The target is an aromatic-ring-hydroxylating dioxygenase from Actinomycetes; the sequence may be one domain of it.

Target sequence: MPASTSSISSARQIENLIARYSHLVDEGDFAEFGALFENAEFVSGEVSLRGGKAIEDLISSMLVVHDDGTLRTRHITTNILIEVNEDDDSAEARSYYNILQAVPGLLPLQMVAGGRYRDRFERREGTWSFARREVTIDFTGDTRYHLKTPQDA

Starting design, a 63-residue minibinder and the first running best: MTKNERQVEWLEKVLEKIGKSVDKDDPSYKKLKAMIKKAKKDIKDGNTKALKKVLRLINGFPF

A model of the two together, with the target as the first chain:
């Protein structure tokens, strides 16, 4: 039985956190996306950042929001391995991500990035949350309609 | 302004924005600041390795 007050297992609660990440970013809900990391470290190689507002500010500075209010992406997470340590109120996960995008008239449906997540989770007062997400970038496609990062003129 | 100078300027604006909501003494924030400072210095000598690294890594955050 899960240790939380929820009727779903710890592993399912963690799967839901992983899924929430993808839903929030694809929907452009940057405030709620940042809130996932309120007490967490978000890591990409040697670069890291902690805290919900900082993460919100970072991703809102970096991401193209299209005219429908969304990113027109699907962050798809697969191959999810989860290990829960109920006694220590901790968990780890490893997964693959693939980001699909299509922008009518501009970008045919394609994978624009892919790689791996390495995650840690903690339970506090019966509630699971991210403690750390590490992103490894394995594949980069055409990110012009996803990232604001300046390109050649 | 060159492409590399625009990229550094963009990174500096991002750093400033997130700096309003983080502890300026936070080791991770200071490390990012140092990486951007090194990238800015290196492009003056035509060396873009540090800039390309920090840009690639920071792009991982929206992934």
């Amino acid at each position: 039985m899960p240790a939380s007050t929820s009727s779903i297992s710890s592993a399912r609660q963690i799967e839901n956190l992983i899924a929430r990440y993808s839903h929030l970013v694809d929907e452009g809900d940057f405030a709620e996306f940042g809130a996932l990391f309120e007490n967490a470290e978000f890591v990409s190689g040697e670069v890291s950042l902690r805290g919900g507002k900082a993460i919100e500010d970072l991703i809102s500075s970096m991401l193209v929001v299209h005219d429908d209010g969304t990113l027109r992406t699907r962050h798809i997470t697969t191959n999810i391995l989860i290990e829960v340590n109920e006694d220590d109120d901790s968990a780890e996960a490893r997964s693959y991500y693939n980001i699909l995008q299509a922008v009518p008239g501009l970008l045919p449906l394609q994978m624009v990035a892919g790689g791996r997540y390495r995650d840690r989770f903690e339970r506090r007062e019966g509630t699971w949350s991210f403690a750390r997400r590490e992103v490894t970038i394995d594949f980069t496609g055409d990110t012009r309609y996803h990232l604001k990062t300046p390109q050649d003129a | 302004m060159t492409k590399n100078e625009r990229q550094v300027e963009w990174l500096e604006k991002v750093l400033e924005k997130i700096g309003k909501s983080v502890d300026k003494d936070d080791p991770s924030y200071k490390k990012l600041k140092a990486m951007i400072k090194k990238a800015k210095k290196d492009i003056k000598d035509g060396n873009t390795k540090a800039l390309k690294k920090v840009l690639r890594l920071i792009n991982g955050f929206p992934f």

Nothing here was measured: the structures are computed, and so is every effect on binding.

### Design 1: positions 22 and 63

What happens with phenylalanine in place of Val22, in the loop after helix 1, and glutamine in place of Phe63, at the chain's end?

Result: The pair is predicted to be harmless, with no real gain, so the running best stays as it is. Phe22 settles against the target's Leu49 and Ala54, which Val22 only grazed. Phe63 sits among the target's Tyr97, Ile99, Ala113, Ile137, His146 and Leu147; Gln63 keeps only Tyr97 and Ile99. The backbone hydrogen bond from residue 63 to the target's Tyr117 survives, which may help offset the lost apolar contact.

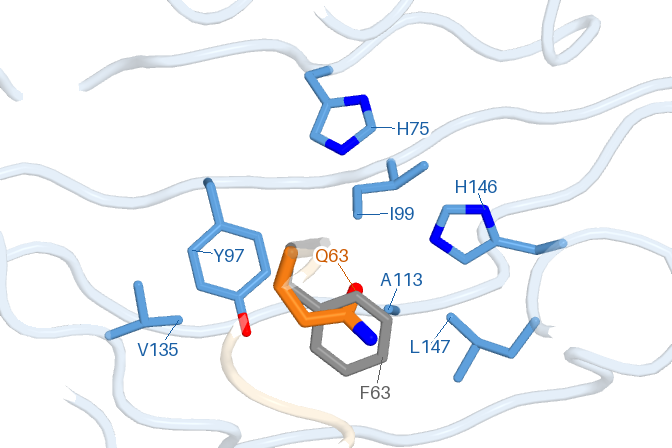
Glutamine in place of Phe63 near the target's His75, Tyr97, Ile99, Ala113, Val135, His146 and Leu147, with the old side chain gray, the new one orange and the target's residues blue. These views use one predicted model apiece and draw its polar contacts as dashes; only those that persist from model to model count as bonds in the text.

### Design 2: positions 14 and 17

Both residues lie on helix 1. How does the interface take lysine in place of Val14 and arginine in place of Lys17?

Result: Predicted binding is weaker than for the running best, which is kept. Val14 only grazes the target's Leu58 and Ser61, whereas Lys14 hydrogen-bonds to Ser61. Lys17 lies against Asp57; Arg17 instead bonds to that residue's backbone and touches Ser61. On paper these are gains, so the contacts do not explain the drop.

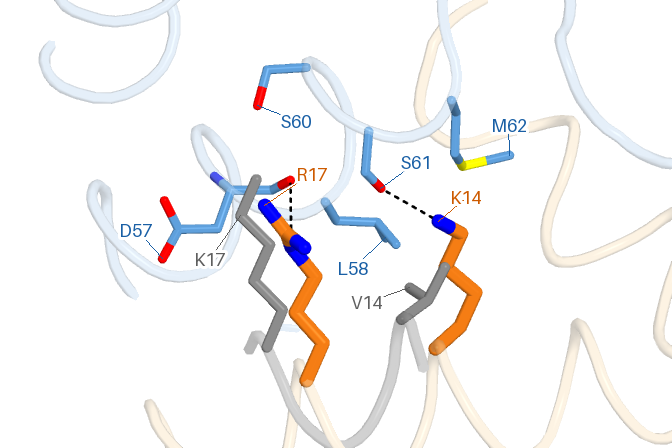
Arginine in place of Lys17 and lysine in place of Val14, near the target's Asp57, Leu58, Ser60, Ser61 and Met62.

### Design 3: positions 32 and 62

Would tyrosine in place of Leu32, on helix 2, and threonine in place of Pro62, at the end of helix 3, change much?

Result: Predicted binding is about level with the running best, which does not change. Tyr32 rests on the target's Val47, just as Leu32 does. Thr62 keeps Pro62's contacts with Met62, Leu63 and Leu147 and its backbone bond to His75, and adds hydrogen bonding to His146. Elsewhere, the binder's Asn59 loses its hydrogen bond to Thr149. One likely reading is that these gains and losses cancel.

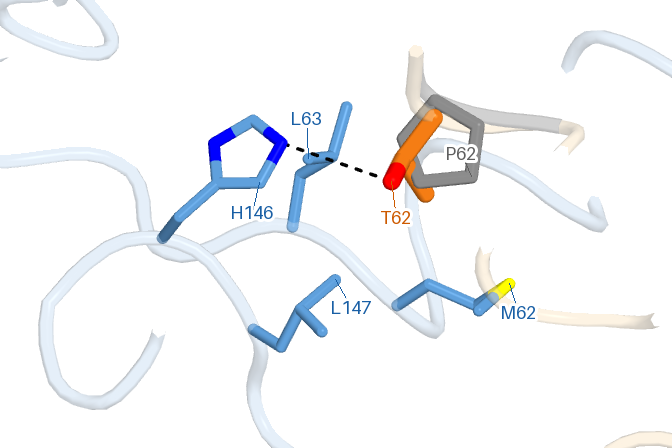
Threonine in place of Pro62, near the target's Met62, Leu63, His146 and Leu147.

### Design 4: positions 55 and 63

What do histidine in place of Leu55, on helix 3, and isoleucine in place of Phe63 do together?

Result: Together they are predicted to impair binding, and the running best stands. His55 lies against the target's Thr149, which Leu55 hardly met. Ile63 keeps Tyr97, Ile99, Ala113 and Ile137 but loses His146 and Leu147. Nearby, Pro62 gives up its backbone bond to His75, and Gln7 its contact with Pro150. These losses may account for the drop, though the pair does not show which replacement is responsible.

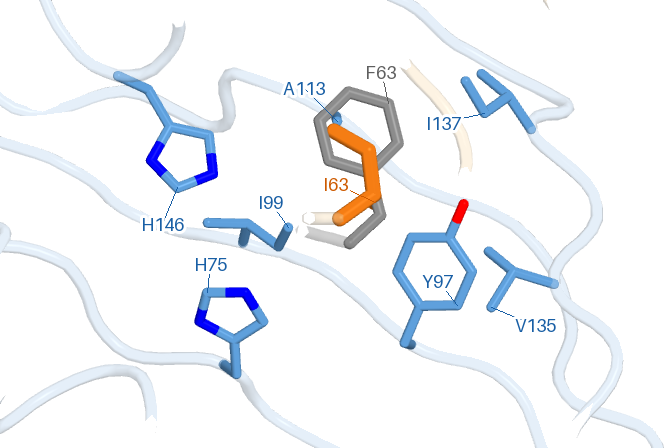
Isoleucine in place of Phe63, near the target's His75, Tyr97, Ile99, Ala113, Val135, Ile137 and His146.

### Design 5: positions 58 and 61

Helix 3 carries both sites. Can it hold phenylalanine in place of Ile58 and tyrosine in place of Phe61?

Result: Yes, with no clear change in predicted binding; the running best is retained. Phe58 covers the target's Leu58 and Met62, as Ile58 does. Phe61 lies among Phe42, Ser44, Val47, Ser48 and Leu58. Tyr61 keeps much of that setting, and its side chain hydrogen-bonds to the backbone of Val47. Both new residues are large and aromatic, which probably suits this mostly apolar patch.

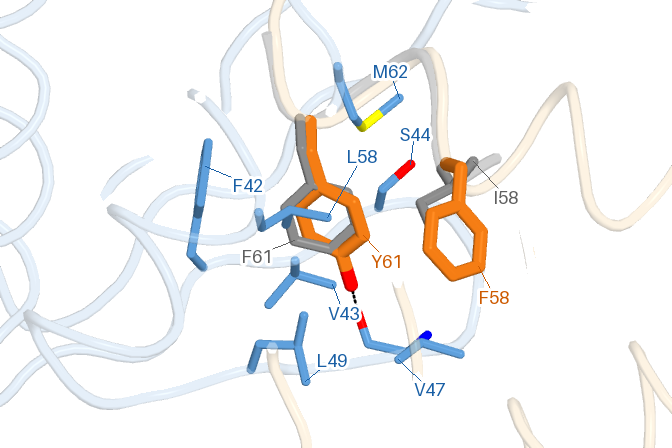
Tyrosine in place of Phe61 and phenylalanine in place of Ile58, near the target's Phe42, Val43, Ser44, Val47, Leu49, Leu58 and Met62.

### Design 6: positions 14 and 53

Is there anything to gain from isoleucine in place of Val14, on helix 1, and arginine in place of Lys53, on helix 3?

Result: Neither gain nor loss is predicted, and the running best carries on. Ile14 reaches the target's Ser61 a little more firmly than Val14. Arg53 preserves the salt bridge that Lys53 makes with Glu46. The likely reason for the small effect is that both replacements keep the original chemistry, apolar at 14 and positive at 53.

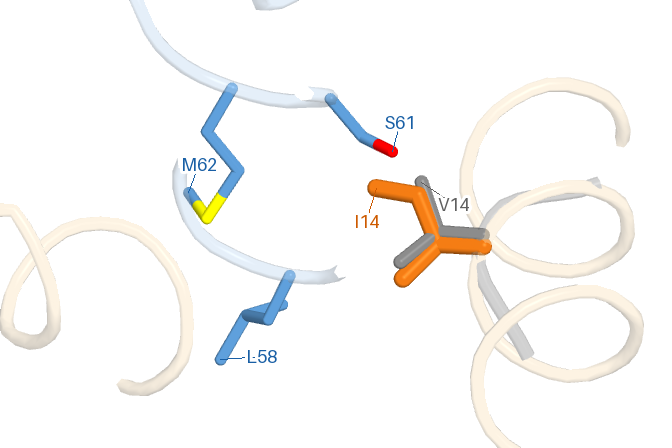
Isoleucine in place of Val14, near the target's Leu58, Ser61 and Met62.

### Design 7: positions 3 and 62

What follows from leucine in place of Lys3, near the start of helix 1, and alanine in place of Pro62?

Result: This design is predicted to bind more tightly, and becomes the running best with Leu3 and Ala62 carried forward. Lys3 makes a salt bridge with the target's Asp152; Leu3 gives that up and lies against Pro150, Gln151 and Asp152. Ala62 keeps Leu63 but loses Met62 and Leu147, and its backbone bond moves from His75 to His146. Apolar contact with Pro150 may outweigh the lost salt bridge, but the two replacements are not separated.

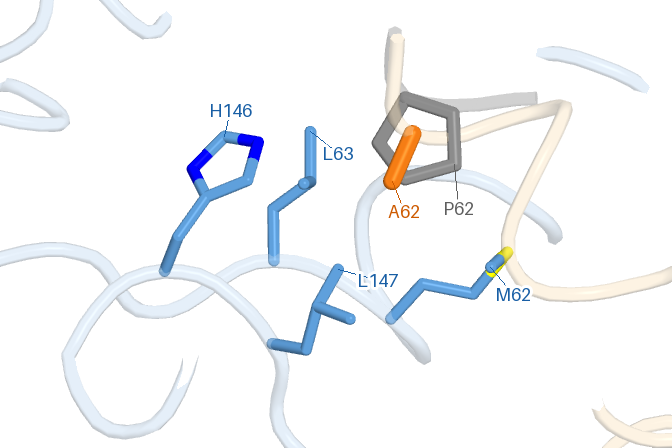
Alanine in place of Pro62, near the target's Met62, Leu63, His146 and Leu147.

### Design 8: positions 21 and 63

How does the new running best respond to glutamic acid in place of Ser21, on helix 1, and methionine in place of Phe63?

Result: The pair is predicted to be harmless but no better, so nothing is carried forward. Glu21 stays against the target's Lys53 and adds Ala54, but sits close to Asp57, which has the same charge. Attraction to Lys53 and repulsion from Asp57 may roughly balance. Met63 keeps most of Phe63's apolar surroundings and its backbone bond to Tyr117.

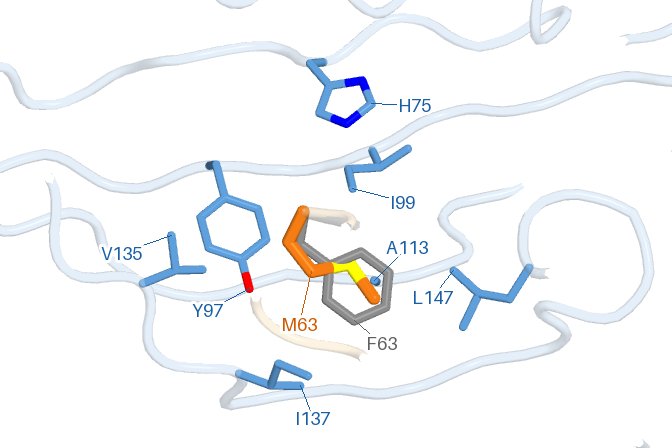
Methionine in place of Phe63, near the target's His75, Tyr97, Ile99, Ala113, Val135, Ile137 and Leu147.

### Design 9: positions 7 and 63

Does arginine in place of Gln7, on helix 1, alongside methionine in place of Phe63, shift the balance?

Result: Predicted binding hardly moves, and the running best remains. Gln7 lies against the target's Pro150 and hydrogen-bonds to its backbone; Arg7 does both as well. Met63 again keeps Tyr97, Ile99, Ala113, Ile137 and Leu147, and adds Val135. With the main contacts preserved at both sites, a small effect is unsurprising.

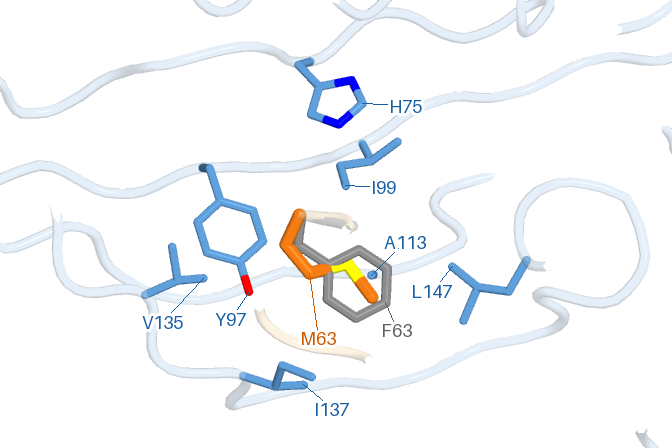
Methionine in place of Phe63 in this design, near the target's His75, Tyr97, Ile99, Ala113, Val135, Ile137 and Leu147.

### Design 10: positions 10 and 61

What if two aromatic residues become polar, with arginine in place of Trp10, on helix 1, and asparagine in place of Phe61, on helix 3?

Result: The change is predicted to weaken binding greatly, and the running best is kept. Trp10 covers the target's Met62, Lys148, Thr149 and Pro150; Arg10 keeps Thr149 and bonds to the backbone of Lys148. Phe61 touches Phe42, Val43, Ser44, Val47, Leu58 and Met62, but Asn61 only Phe42 and Leu58. Leu3 also loses its contacts. Losing two broad apolar surfaces is the probable cause, with the shares unknown.

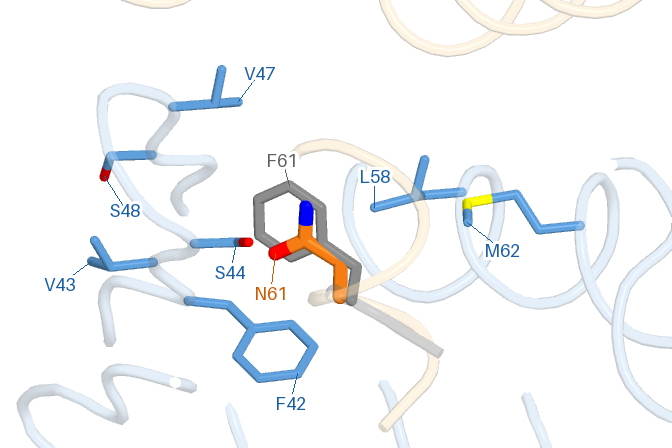
Asparagine in place of Phe61, near the target's Phe42, Val43, Ser44, Val47, Ser48, Leu58 and Met62.

### Design 11: positions 60 and 61

Can phenylalanine in place of Gly60 make up for leucine in place of Phe61, its neighbor on helix 3?

Result: Apparently not: predicted binding is weaker, and the running best holds. Phe60 gains contact with the target's Ser44 and Ile137, which Gly60 only skims. Leu61 loses Val47 and Met62, and the binder's Arg56 loses its hydrogen bond to the backbone of Ile137. Leucine is smaller than phenylalanine and has no ring, which may matter, but the bulk added at 60 could also be to blame.

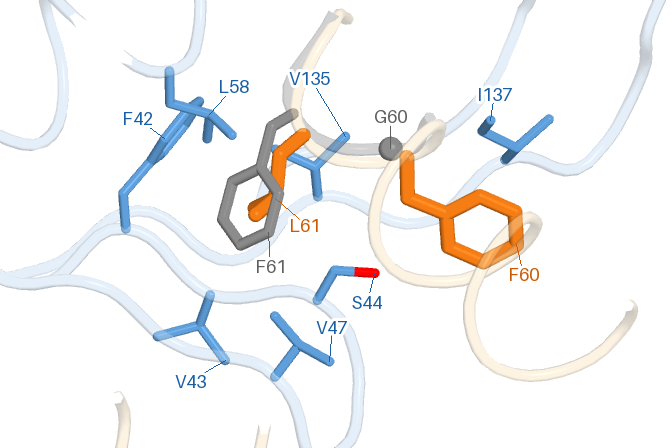
Leucine in place of Phe61 and phenylalanine in place of Gly60, near the target's Phe42, Val43, Ser44, Val47, Leu58, Val135 and Ile137.

### Design 12: positions 31 and 59

How much rides on glutamine in place of Lys31, on helix 2, and histidine in place of Asn59, on helix 3?

Result: Little, it seems: the pair is predicted to be harmless, and the running best is unchanged. Lys31 forms a salt bridge with the target's Glu46; neutral Gln31 cannot, though it still touches that residue. His59 keeps Asn59's contact with Leu147 and hydrogen bond to Thr149, and lies against Thr149 too. That added contact may offset the lost salt bridge.

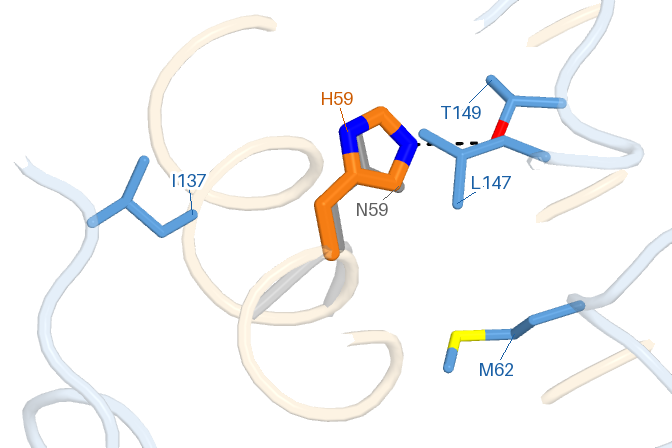
Histidine in place of Asn59, near the target's Met62, Ile137, Leu147 and Thr149.

### Design 13: positions 62 and 63

What becomes of the chain's end with glutamine in place of Ala62 and serine in place of Phe63?

Result: Predicted binding is much the same, so the running best continues. Gln62 leaves the target's Leu63 for Ile99, His146 and Leu147, and its backbone now bonds to His75 instead of His146. Ser63 touches less of the pocket but keeps Phe63's backbone bonds to Tyr21 and Tyr117. The larger residue at 62 may compensate for the smaller one at 63.

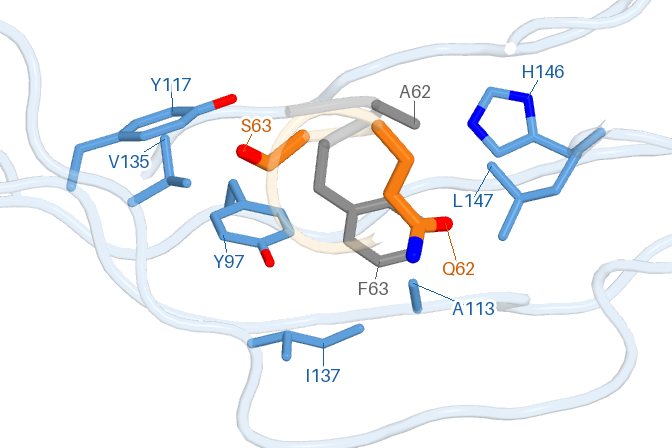
Serine in place of Phe63 and glutamine in place of Ala62, near the target's Tyr97, Ala113, Tyr117, Val135, Ile137, His146 and Leu147.

### Design 14: positions 10 and 57

Both replacements are smaller than the originals: tyrosine in place of Trp10 and alanine in place of Leu57, on helix 3. What do they do?

Result: They are predicted to improve binding, so Tyr10 and Ala57 join Leu3 and Ala62 in the running best. Tyr10 keeps all of Trp10's partners: the target's Met62, Lys148, Thr149 and Pro150. Ala57 loses Gly45 but keeps Val47 and the backbone bond to Ser44. The binder's Met35 gains Glu46 and Val47, perhaps because the smaller Ala57 leaves it room. Which replacement helps more is unresolved.

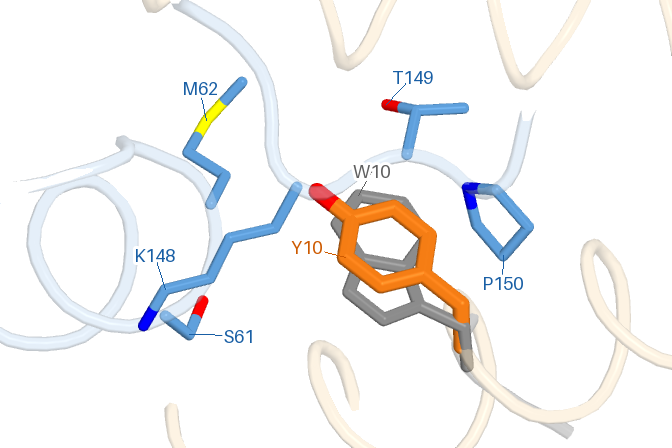
Tyrosine in place of Trp10, near the target's Ser61, Met62, Lys148, Thr149 and Pro150.

### Design 15: positions 28 and 57

Does extra bulk help, with phenylalanine in place of Ser28, on helix 2, and threonine in place of Ala57?

Result: No clear benefit is predicted, nor any harm, and the running best stays. Ser28 touches only the target's Ser48, while Phe28 also reaches Val47, Leu49 and Leu58. Thr57 repeats Ala57's contacts. Meanwhile Tyr10 loses Met62 and Ile18 loses Leu49, which may cancel what Phe28 gains.

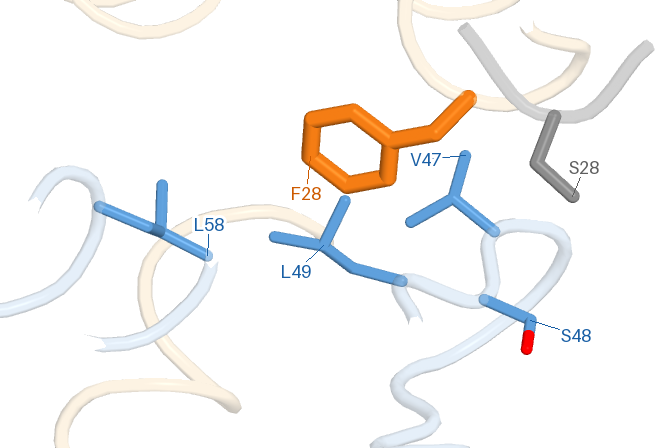
Phenylalanine in place of Ser28, near the target's Val47, Ser48, Leu49 and Leu58.

### Design 16: positions 23 and 63

What is the effect of proline in place of Asp23, in the loop after helix 1, with methionine in place of Phe63?

Result: The pair is predicted to make no real difference, and the running best is kept. Neither Asp23 nor Pro23 has a lasting contact with the target. Met63 loses Thr143, His146 and the backbone bond to Tyr21, but gains Val135 and keeps the backbone bond to Tyr117. Its flexible apolar side chain probably still suits the pocket.

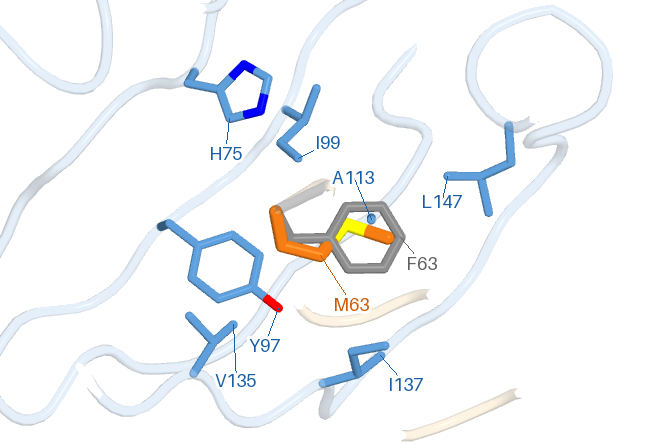
Methionine in place of Phe63 in this design, near the target's His75, Tyr97, Ile99, Ala113, Val135, Ile137 and Leu147.

### Design 17: positions 3 and 62

One site shrinks and the other grows: alanine in place of Leu3 and isoleucine in place of Ala62. Where does that lead?

Result: To much weaker predicted binding; the running best is untouched. Leu3 lies against the target's Pro150 and Gln151, but Ala3 meets Asp152 and Ala153 instead. Ile62 adds Ile59 and Leu147 while keeping Leu63 and its backbone bonds, yet Tyr10 loses Met62. The smaller apolar surface at 3 may be part of the cause, but the contacts do not fully explain so large a drop.

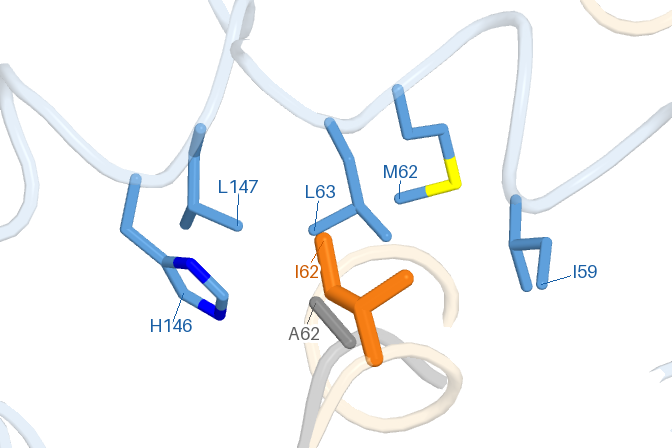
Isoleucine in place of Ala62, near the target's Ile59, Met62, Leu63, His146 and Leu147.

### Design 18: positions 18 and 28

How do valine in place of Ile18, on helix 1, and phenylalanine in place of Ser28 fare together?

Result: Predicted binding is about equal to that of the running best, which is not replaced. Val18 keeps the target's Leu49 and Leu58 but loses Asp57. Phe28 again spreads over Val47, Ser48, Leu49 and Leu58, while Tyr10 loses Met62 and Leu32 loses Val47. Gains at 28 and losses elsewhere may cancel.

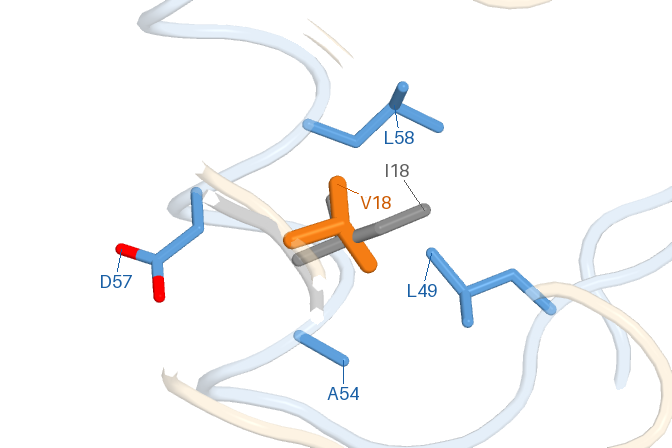
Valine in place of Ile18, near the target's Leu49, Ala54, Asp57 and Leu58.

### The best design and what the target wants

The overall best is the design with Leu3, Tyr10, Ala57 and Ala62, predicted to bind more tightly than the starting design.

Final sequence: MTLNERQVEYLEKVLEKIGKSVDKDDPSYKKLKAMIKKAKKDIKDGNTKALKKVLRAINGFAF

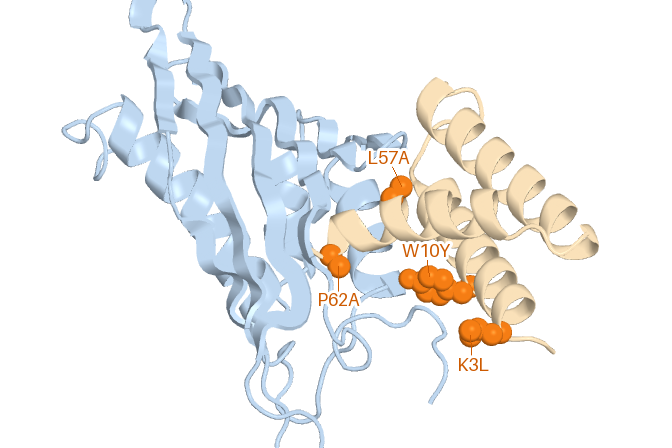
The whole final complex, with the target pale blue, the binder pale orange and the side chains that differ from the start as orange spheres.

The predictions favor an aromatic residue at binder position 10, against the target's Met62, Lys148, Thr149 and Pro150. Position 61 also appears to want a large aromatic side chain, among Phe42, Val43, Ser44, Val47 and Leu58: tyrosine is harmless there, while leucine and asparagine appear only in weaker designs. At position 3, leucine beside Pro150 and Gln151 looks better than lysine or alanine. Each of these lessons rests on paired replacements, so each keeps some doubt.

Small residues suit position 57, where the backbone bond to the target's Ser44 persists. Alanine at 62 is part of an improved design, though threonine and glutamine were harmless in theirs. Position 63 is forgiving: glutamine, methionine and serine all pass, and the backbone bond to Tyr117 remains throughout. A positive residue at 53 suits Glu46; at 31 the charge seems dispensable.

What to avoid, on these predictions, is polar residues at 10 and 61 together, alanine at 3 with isoleucine at 62, and phenylalanine at 60 with leucine at 61. Lysine at 14 with arginine at 17, and histidine at 55 with isoleucine at 63, also look unfavorable. New contacts alone are a poor guide: several weaker designs gained some.